# Tuning a minibinder against NrdH-redoxin

The starting design is a 67-residue minibinder that sits against NrdH-redoxin, a small bacterial redox protein, using two helices and a loop. Nothing here is measured in a lab: the structures and the effects of mutations are all computed predictions.

Target sequence: MATKIIVYTKNNCPNCMRAKMLLDSCPVEVEIVEKNIEESIEAYDECVNKYESNTAPTFRINGRTIMGFNEGEIMNVLGL

Starting binder: KSINEFEERVKEMSIEELEELLEPLERQKREAEKNPGPSDTYGPLSSVLAMMGYVEDVLEEKKRSQQ

Predicted complex (target, then binder):
Amino acid sequence: MATKIIVYTKNNCPNCMRAKMLLDSCPVEVEIVEKNIEESIEAYDECVNKYESNTAPTFRINGRTIMGFNEGEIMNVLGL
Amino acid sequence: KSINEFEERVKEMSIEELEELLEPLERQKREAEKNPGPSDTYGPLSSVLAMMGYVEDVLEEKKRSQQ
């Protein structure tokens, strides 16, 4: 089964672009759901209020919240 | 919670009330654009854009439903 990854992004965000590139090159099967918090008040509320993050990008992977583009932590959660 | 209340309130507003609500939000957007903050942080501009987008979506839906 694919690992579902939610990526909360914003406009004009170089680290959000880097995150997408990393996940596109990922050797494990992943399902990527991008939510731009500047285009969706629901996405904003989820990221900022529910998961208590104001850092772009923010990832939800396997019940964990990773704040910021932490490549090592992301790869670790994915078993890489 | 406060986002849910905002959404419910906006859904119940008339077209005229929604158009009036956009005026202060547009001012907030212009103020936030003067100091948008770091690119890796959701700042005041991010919240204003999210709120305006929702209001504009509801406004468009209501206008479409009247036609």

The binder's I3, F6 and E7 in helix 1, and A50 and Y54 in helix 3, gather around target I41. Helix 3 also meets target E38 through S46 and L49, and target Y44 through S47 and A50. In the binder's loop, S39, D40 and Y42 make backbone hydrogen bonds to target K10, A56 and N54, respectively.

Each trial mutates the best design so far, called the parent.

## 1. Positions 3 and 46

Swap in I to H at position 3 and S to K at position 46, and the design ends up a weaker predicted binder. In the parent, I3 rests on target I41 and D45, while S46 hydrogen-bonds to target E38. The variant cannot be placed reliably. Lost hydrophobic packing or crowding by lysine could be responsible.

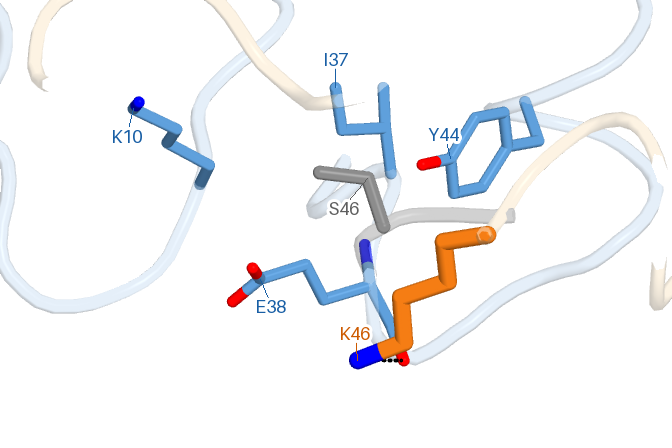
S to K at position 46, with the old side chain in gray, the new one in orange, and target K10, I37, E38 and Y44 in blue. These views use one predicted model apiece and draw its polar contacts as dashes; a bond that most other predictions lack is treated as absent in the text.

## 2. Position 54

Here Y to I at position 54 lowers predicted binding. The helix 3 tyrosine lies against target I41, and the variant has no dependable pose. A shorter, branched side chain may fail to cover what the ring covers.

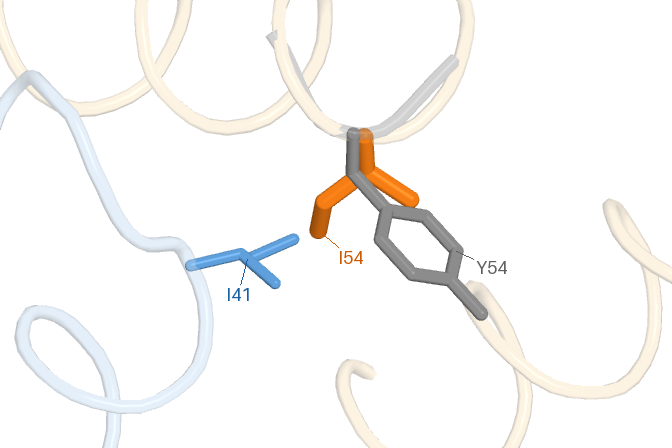
Y to I at position 54 near target I41, with the variant laid onto the parent's pose.

## 3. Position 7

Assuming the binder acquires E to M at position 7, the complex is predicted to be far more stable. The glutamate touches target I41 but puts its negative charge near target E42. Methionine packs against both, and removing the repulsion is the likely benefit. This variant becomes the parent.

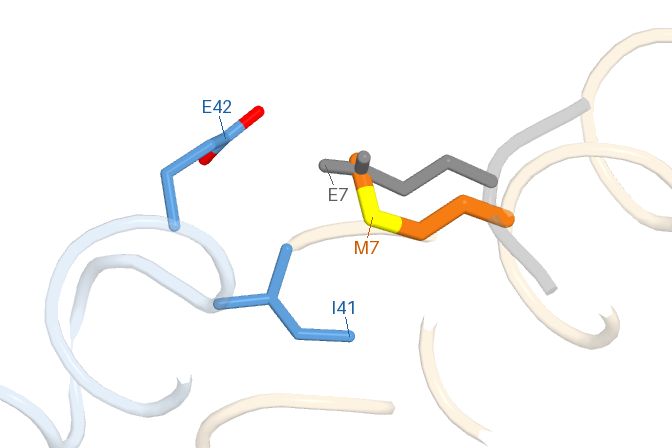
E to M at position 7, beside target I41 and E42.

## 4. Positions 6 and 40

As long as F to Y at position 6 and D to E at position 40 are included, the binder is expected to fall far behind the parent. There, F6 touches target I41 and the D40 backbone bonds to target A56. Both changes look conservative, yet the variant's placement is uncertain, and neither can be singled out.

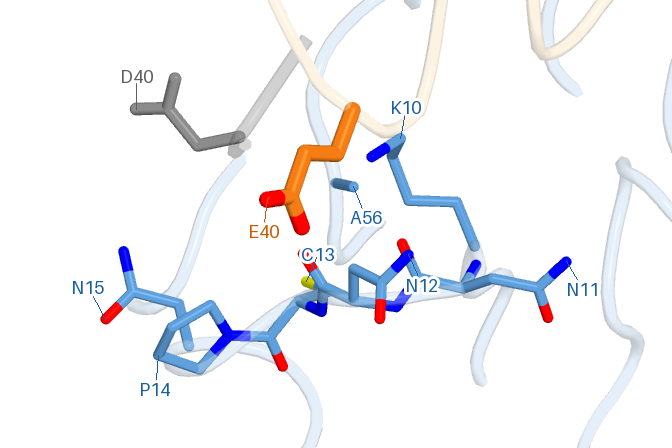
D to E at position 40, laid onto the parent's pose, near target K10 through N15 and A56.

## 5. Positions 46 and 54

Together, S to T at position 46 and Y to R at position 54 sharply reduce predicted affinity. The parent's serine bonds to target E38 and its tyrosine covers target I41. The extra methyl may crowd the first site, or the charge may suit the second poorly, but no trustworthy pose emerges to tell us.

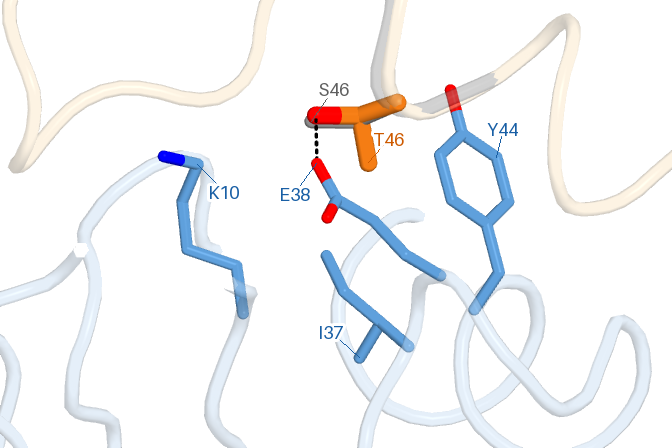
S to T at position 46, among target K10, I37, E38 and Y44.

## 6. Position 7

Swap in M to L at position 7 and modelled binding ends up weaker. Leucine keeps methionine's contact with target I41 but misses E42. Binder I3 also loses target D45, and binder F6 loses target I41, suggesting that leucine changes how helix 1 settles.

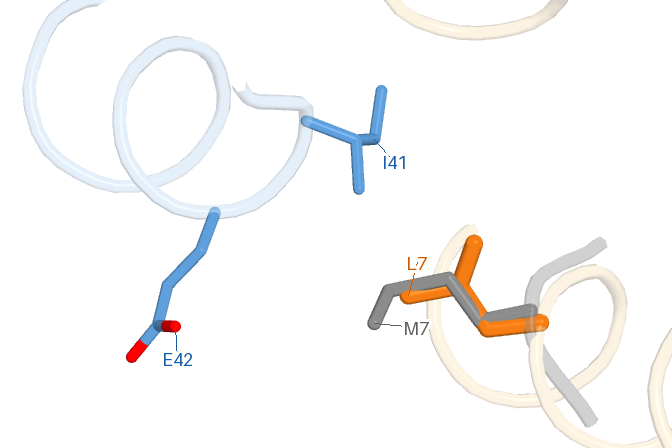
M to L at position 7, beside target I41 and E42.

## 7. Position 42

Here Y to R at position 42 greatly lowers predicted binding. The loop tyrosine nestles among target K10, I37, C47, N54, T55 and A56, and hydrogen-bonds to the target backbone at Y8 and T55. With arginine, no clear binding arrangement appears. This partly hydrophobic pocket probably accommodates a charge poorly.

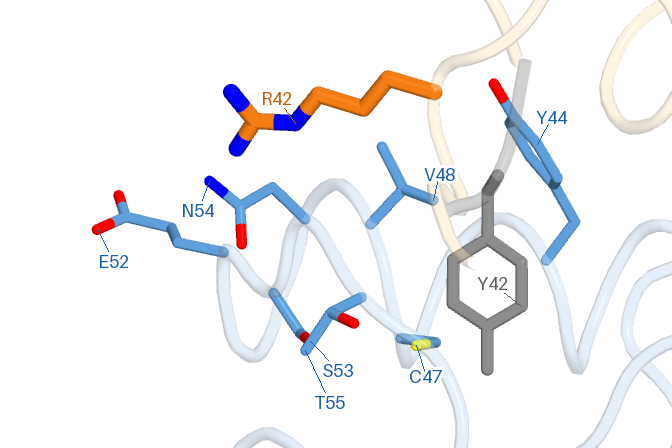
Y to R at position 42, with target Y44, C47, V48 and E52 through T55.

## 8. Position 6

If the binder acquires F to L at position 6, the complex is predicted to be less stable. Phenylalanine reaches target I41, whereas leucine makes no lasting contact, perhaps because it is too short. Binder M51 now touches target I41, apparently without making up the loss.

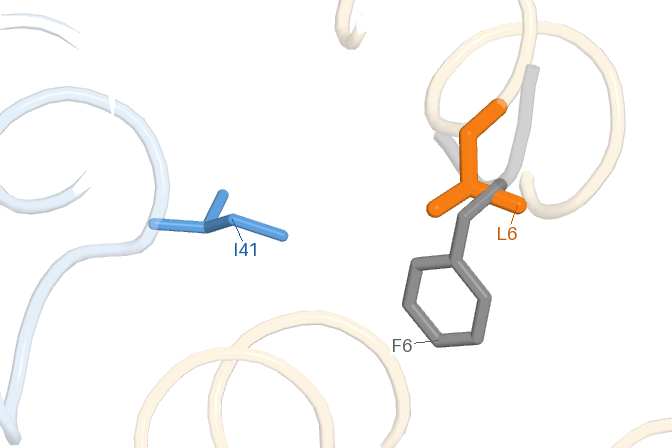
F to L at position 6, near target I41.

## 9. Position 42

With Y to I at position 42 included, the binder is expected to outbind the parent by a wide margin. On the target, isoleucine gives up the hydrogen bonds to Y8 and T55 and the contacts with K10 and C47. It keeps the backbone bond to N54 and gains Y44 and V48. Fitting those hydrophobic side chains seems to outweigh the lost bonds, and I42 is carried forward.

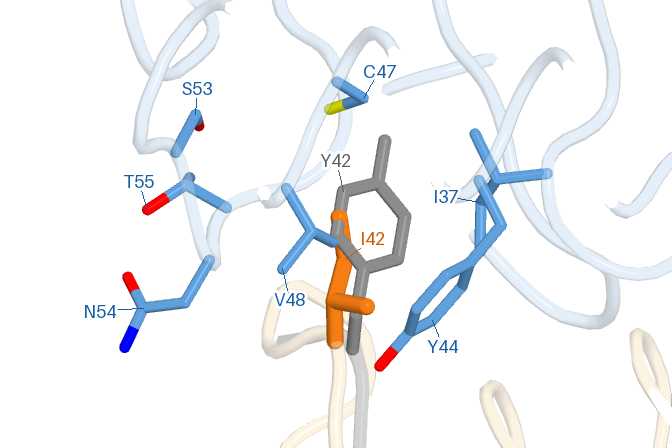
Y to I at position 42, among target residues including I37, Y44, V48 and N54.

## 10. Position 40

The D to T mutation at position 40 is about neutral for predicted affinity. Both residues pair their backbone with that of target A56, a bond that needs no particular side chain. The parent keeps D40.

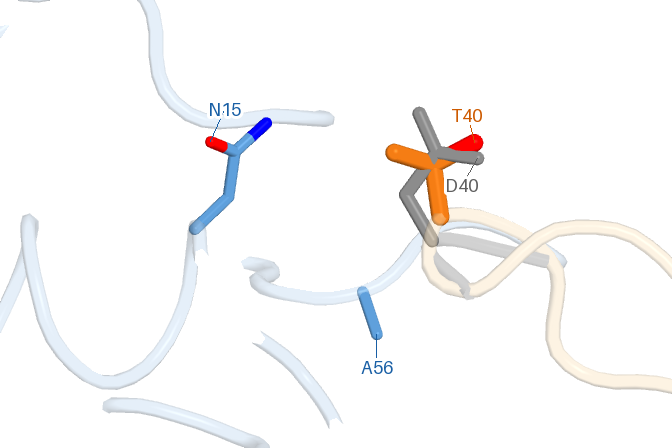
D to T at position 40, near target N15 and A56.

## 11. Positions 47 and 53

Swap in S to L at position 47 and G to R at position 53, and the design ends up a stronger predicted binder. Leucine offers target Y44 more hydrophobic surface than serine does. Arginine reaches target E39, where glycine has no steady contact, and brings a complementary charge. Either helix 3 change could explain the gain, and both join the parent.

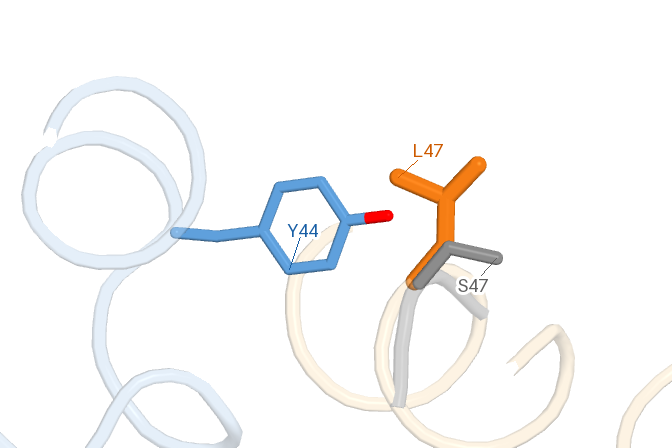
S to L at position 47, beside target Y44.

## 12. Position 39

Here S to A at position 39 keeps predicted binding steady. The hydrogen bond to target K10 comes from the backbone and survives, so the serine hydroxyl looks dispensable. The parent is unchanged.

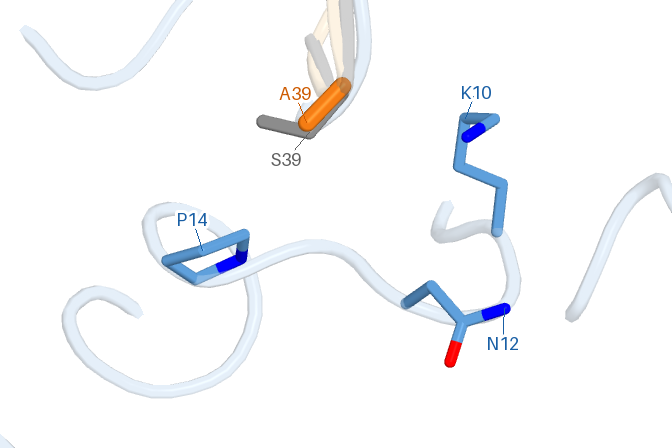
S to A at position 39, near target K10, N12 and P14.

## 13. Position 39

Assuming the binder acquires S to D at position 39, the modelled complex is about as stable as before. Aspartate keeps the backbone bond to target K10 and adds a contact with target P14. That brings no clear benefit, so S39 stays.

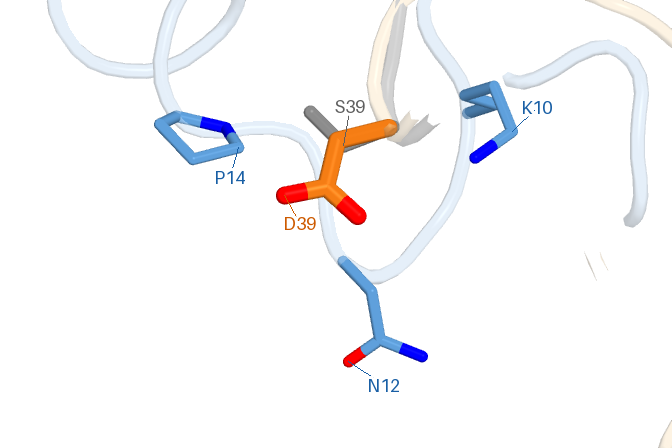
S to D at position 39, near target K10, N12 and P14.

## 14. Position 7

With M to V at position 7 included, the binder is expected to track the parent closely. Like leucine, valine touches target I41, misses E42 and costs binder F6 its contact. Those shared losses therefore cannot by themselves explain trial 6. Valine does preserve the contact between binder I3 and target D45, which may be the difference. M7 stays.

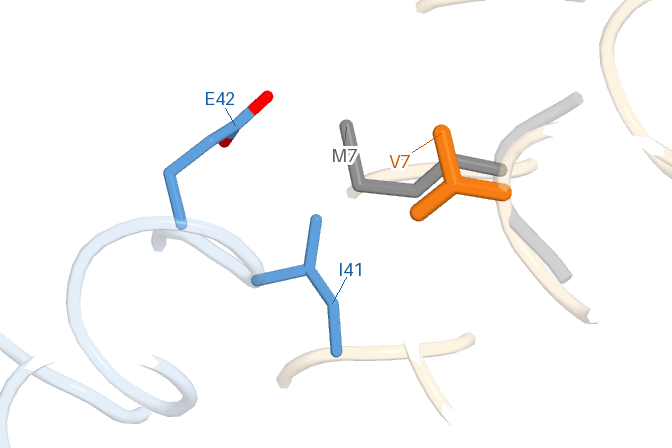
M to V at position 7, beside target I41 and E42.

## 15. Positions 42 and 53

Together, I to L at position 42 and R to M at position 53 reduce predicted affinity. Leucine picks up target K10 but loses Y44 and V48. Methionine still touches target E39, though without a positive charge. Poorer pocket fit, lost attraction or both could be at work.

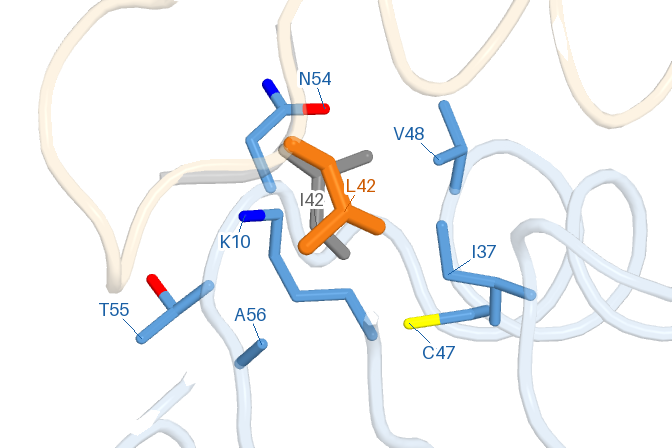
I to L at position 42, among target residues including K10, I37, V48 and N54.

## 16. Position 40

Swap in D to S at position 40 and the design is predicted to bind much like the parent. As with threonine, the backbone bond to target A56 persists without the negative charge. The mutation is not kept.

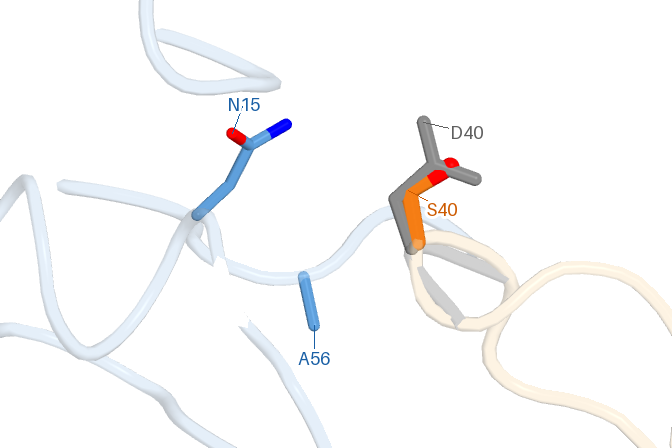
D to S at position 40, near target N15 and A56.

## 17. Position 38

Here P to D at position 38 leaves predicted binding about level. The loop proline only grazes target K10, and aspartate finds no consistent partner. Binder D40 gains packing and a hydrogen bond with target N15, to no evident advantage, so P38 remains.

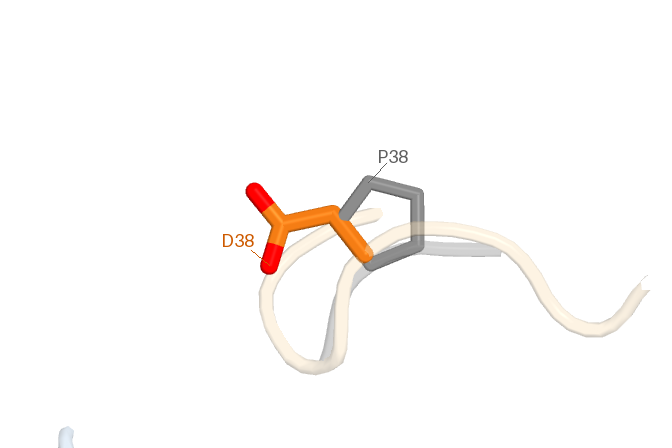
P to D at position 38, with no target residue close enough to draw.

## 18. Position 42

If the binder acquires I to Y at position 42, the complex is predicted to be less stable. Tyrosine recovers its bonds to the target backbone at Y8 and T55 but surrenders target Y44 and V48. Binder S39 also loses its bond to target K10, and binder A50 its contact with target Y44. As in trial 9, hydrophobic fit appears to matter more than tyrosine's hydrogen bonds.

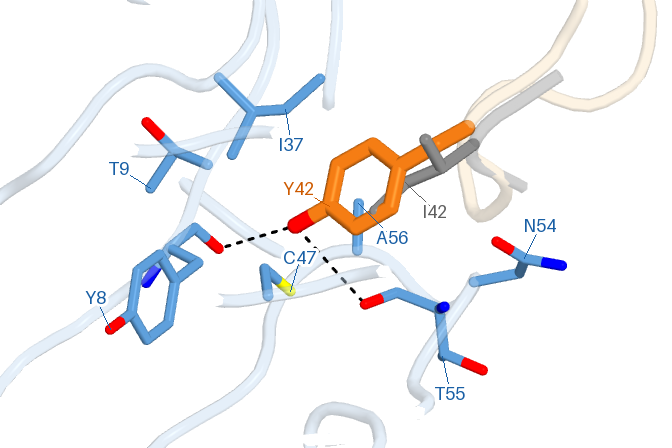
I to Y at position 42, among target residues including Y8, I37, C47 and T55.

## What this target wants

The best design comes from trial 11 and is predicted to bind far better than the start, with a confidently modelled interface. It carries E to M at position 7, Y to I at 42, S to L at 47 and G to R at 53.

Final binder: KSINEFMERVKEMSIEELEELLEPLERQKREAEKNPGPSDTIGPLSLVLAMMRYVEDVLEEKKRSQQ

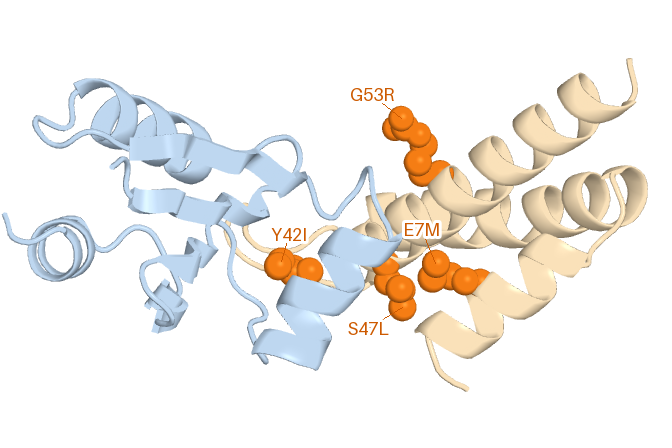
The final complex, with the target in pale blue, the binder in pale orange and the side chains that differ from the start as orange spheres.

The predictions favor a hydrophobic collar around target I41, formed by binder positions 3, 6, 7, 50 and 54. Aromatic rings at 6 and 54 do better than the smaller aliphatic replacements tried. At 7, methionine or valine is preferred to leucine, and a negative charge beside target E42 is best avoided.

In the binder's loop, they favor isoleucine at 42, reaching target Y44 and V48, over tyrosine or especially arginine. Positions 39 and 40 bond through their backbones and accept several small side chains.

Along helix 3, they favor the pairing of leucine at 47 against target Y44 with arginine at 53 against target E39. Keeping the binder's small S46 next to target E38, and I3 in helix 1, is the cautious choice, although neither is tested alone.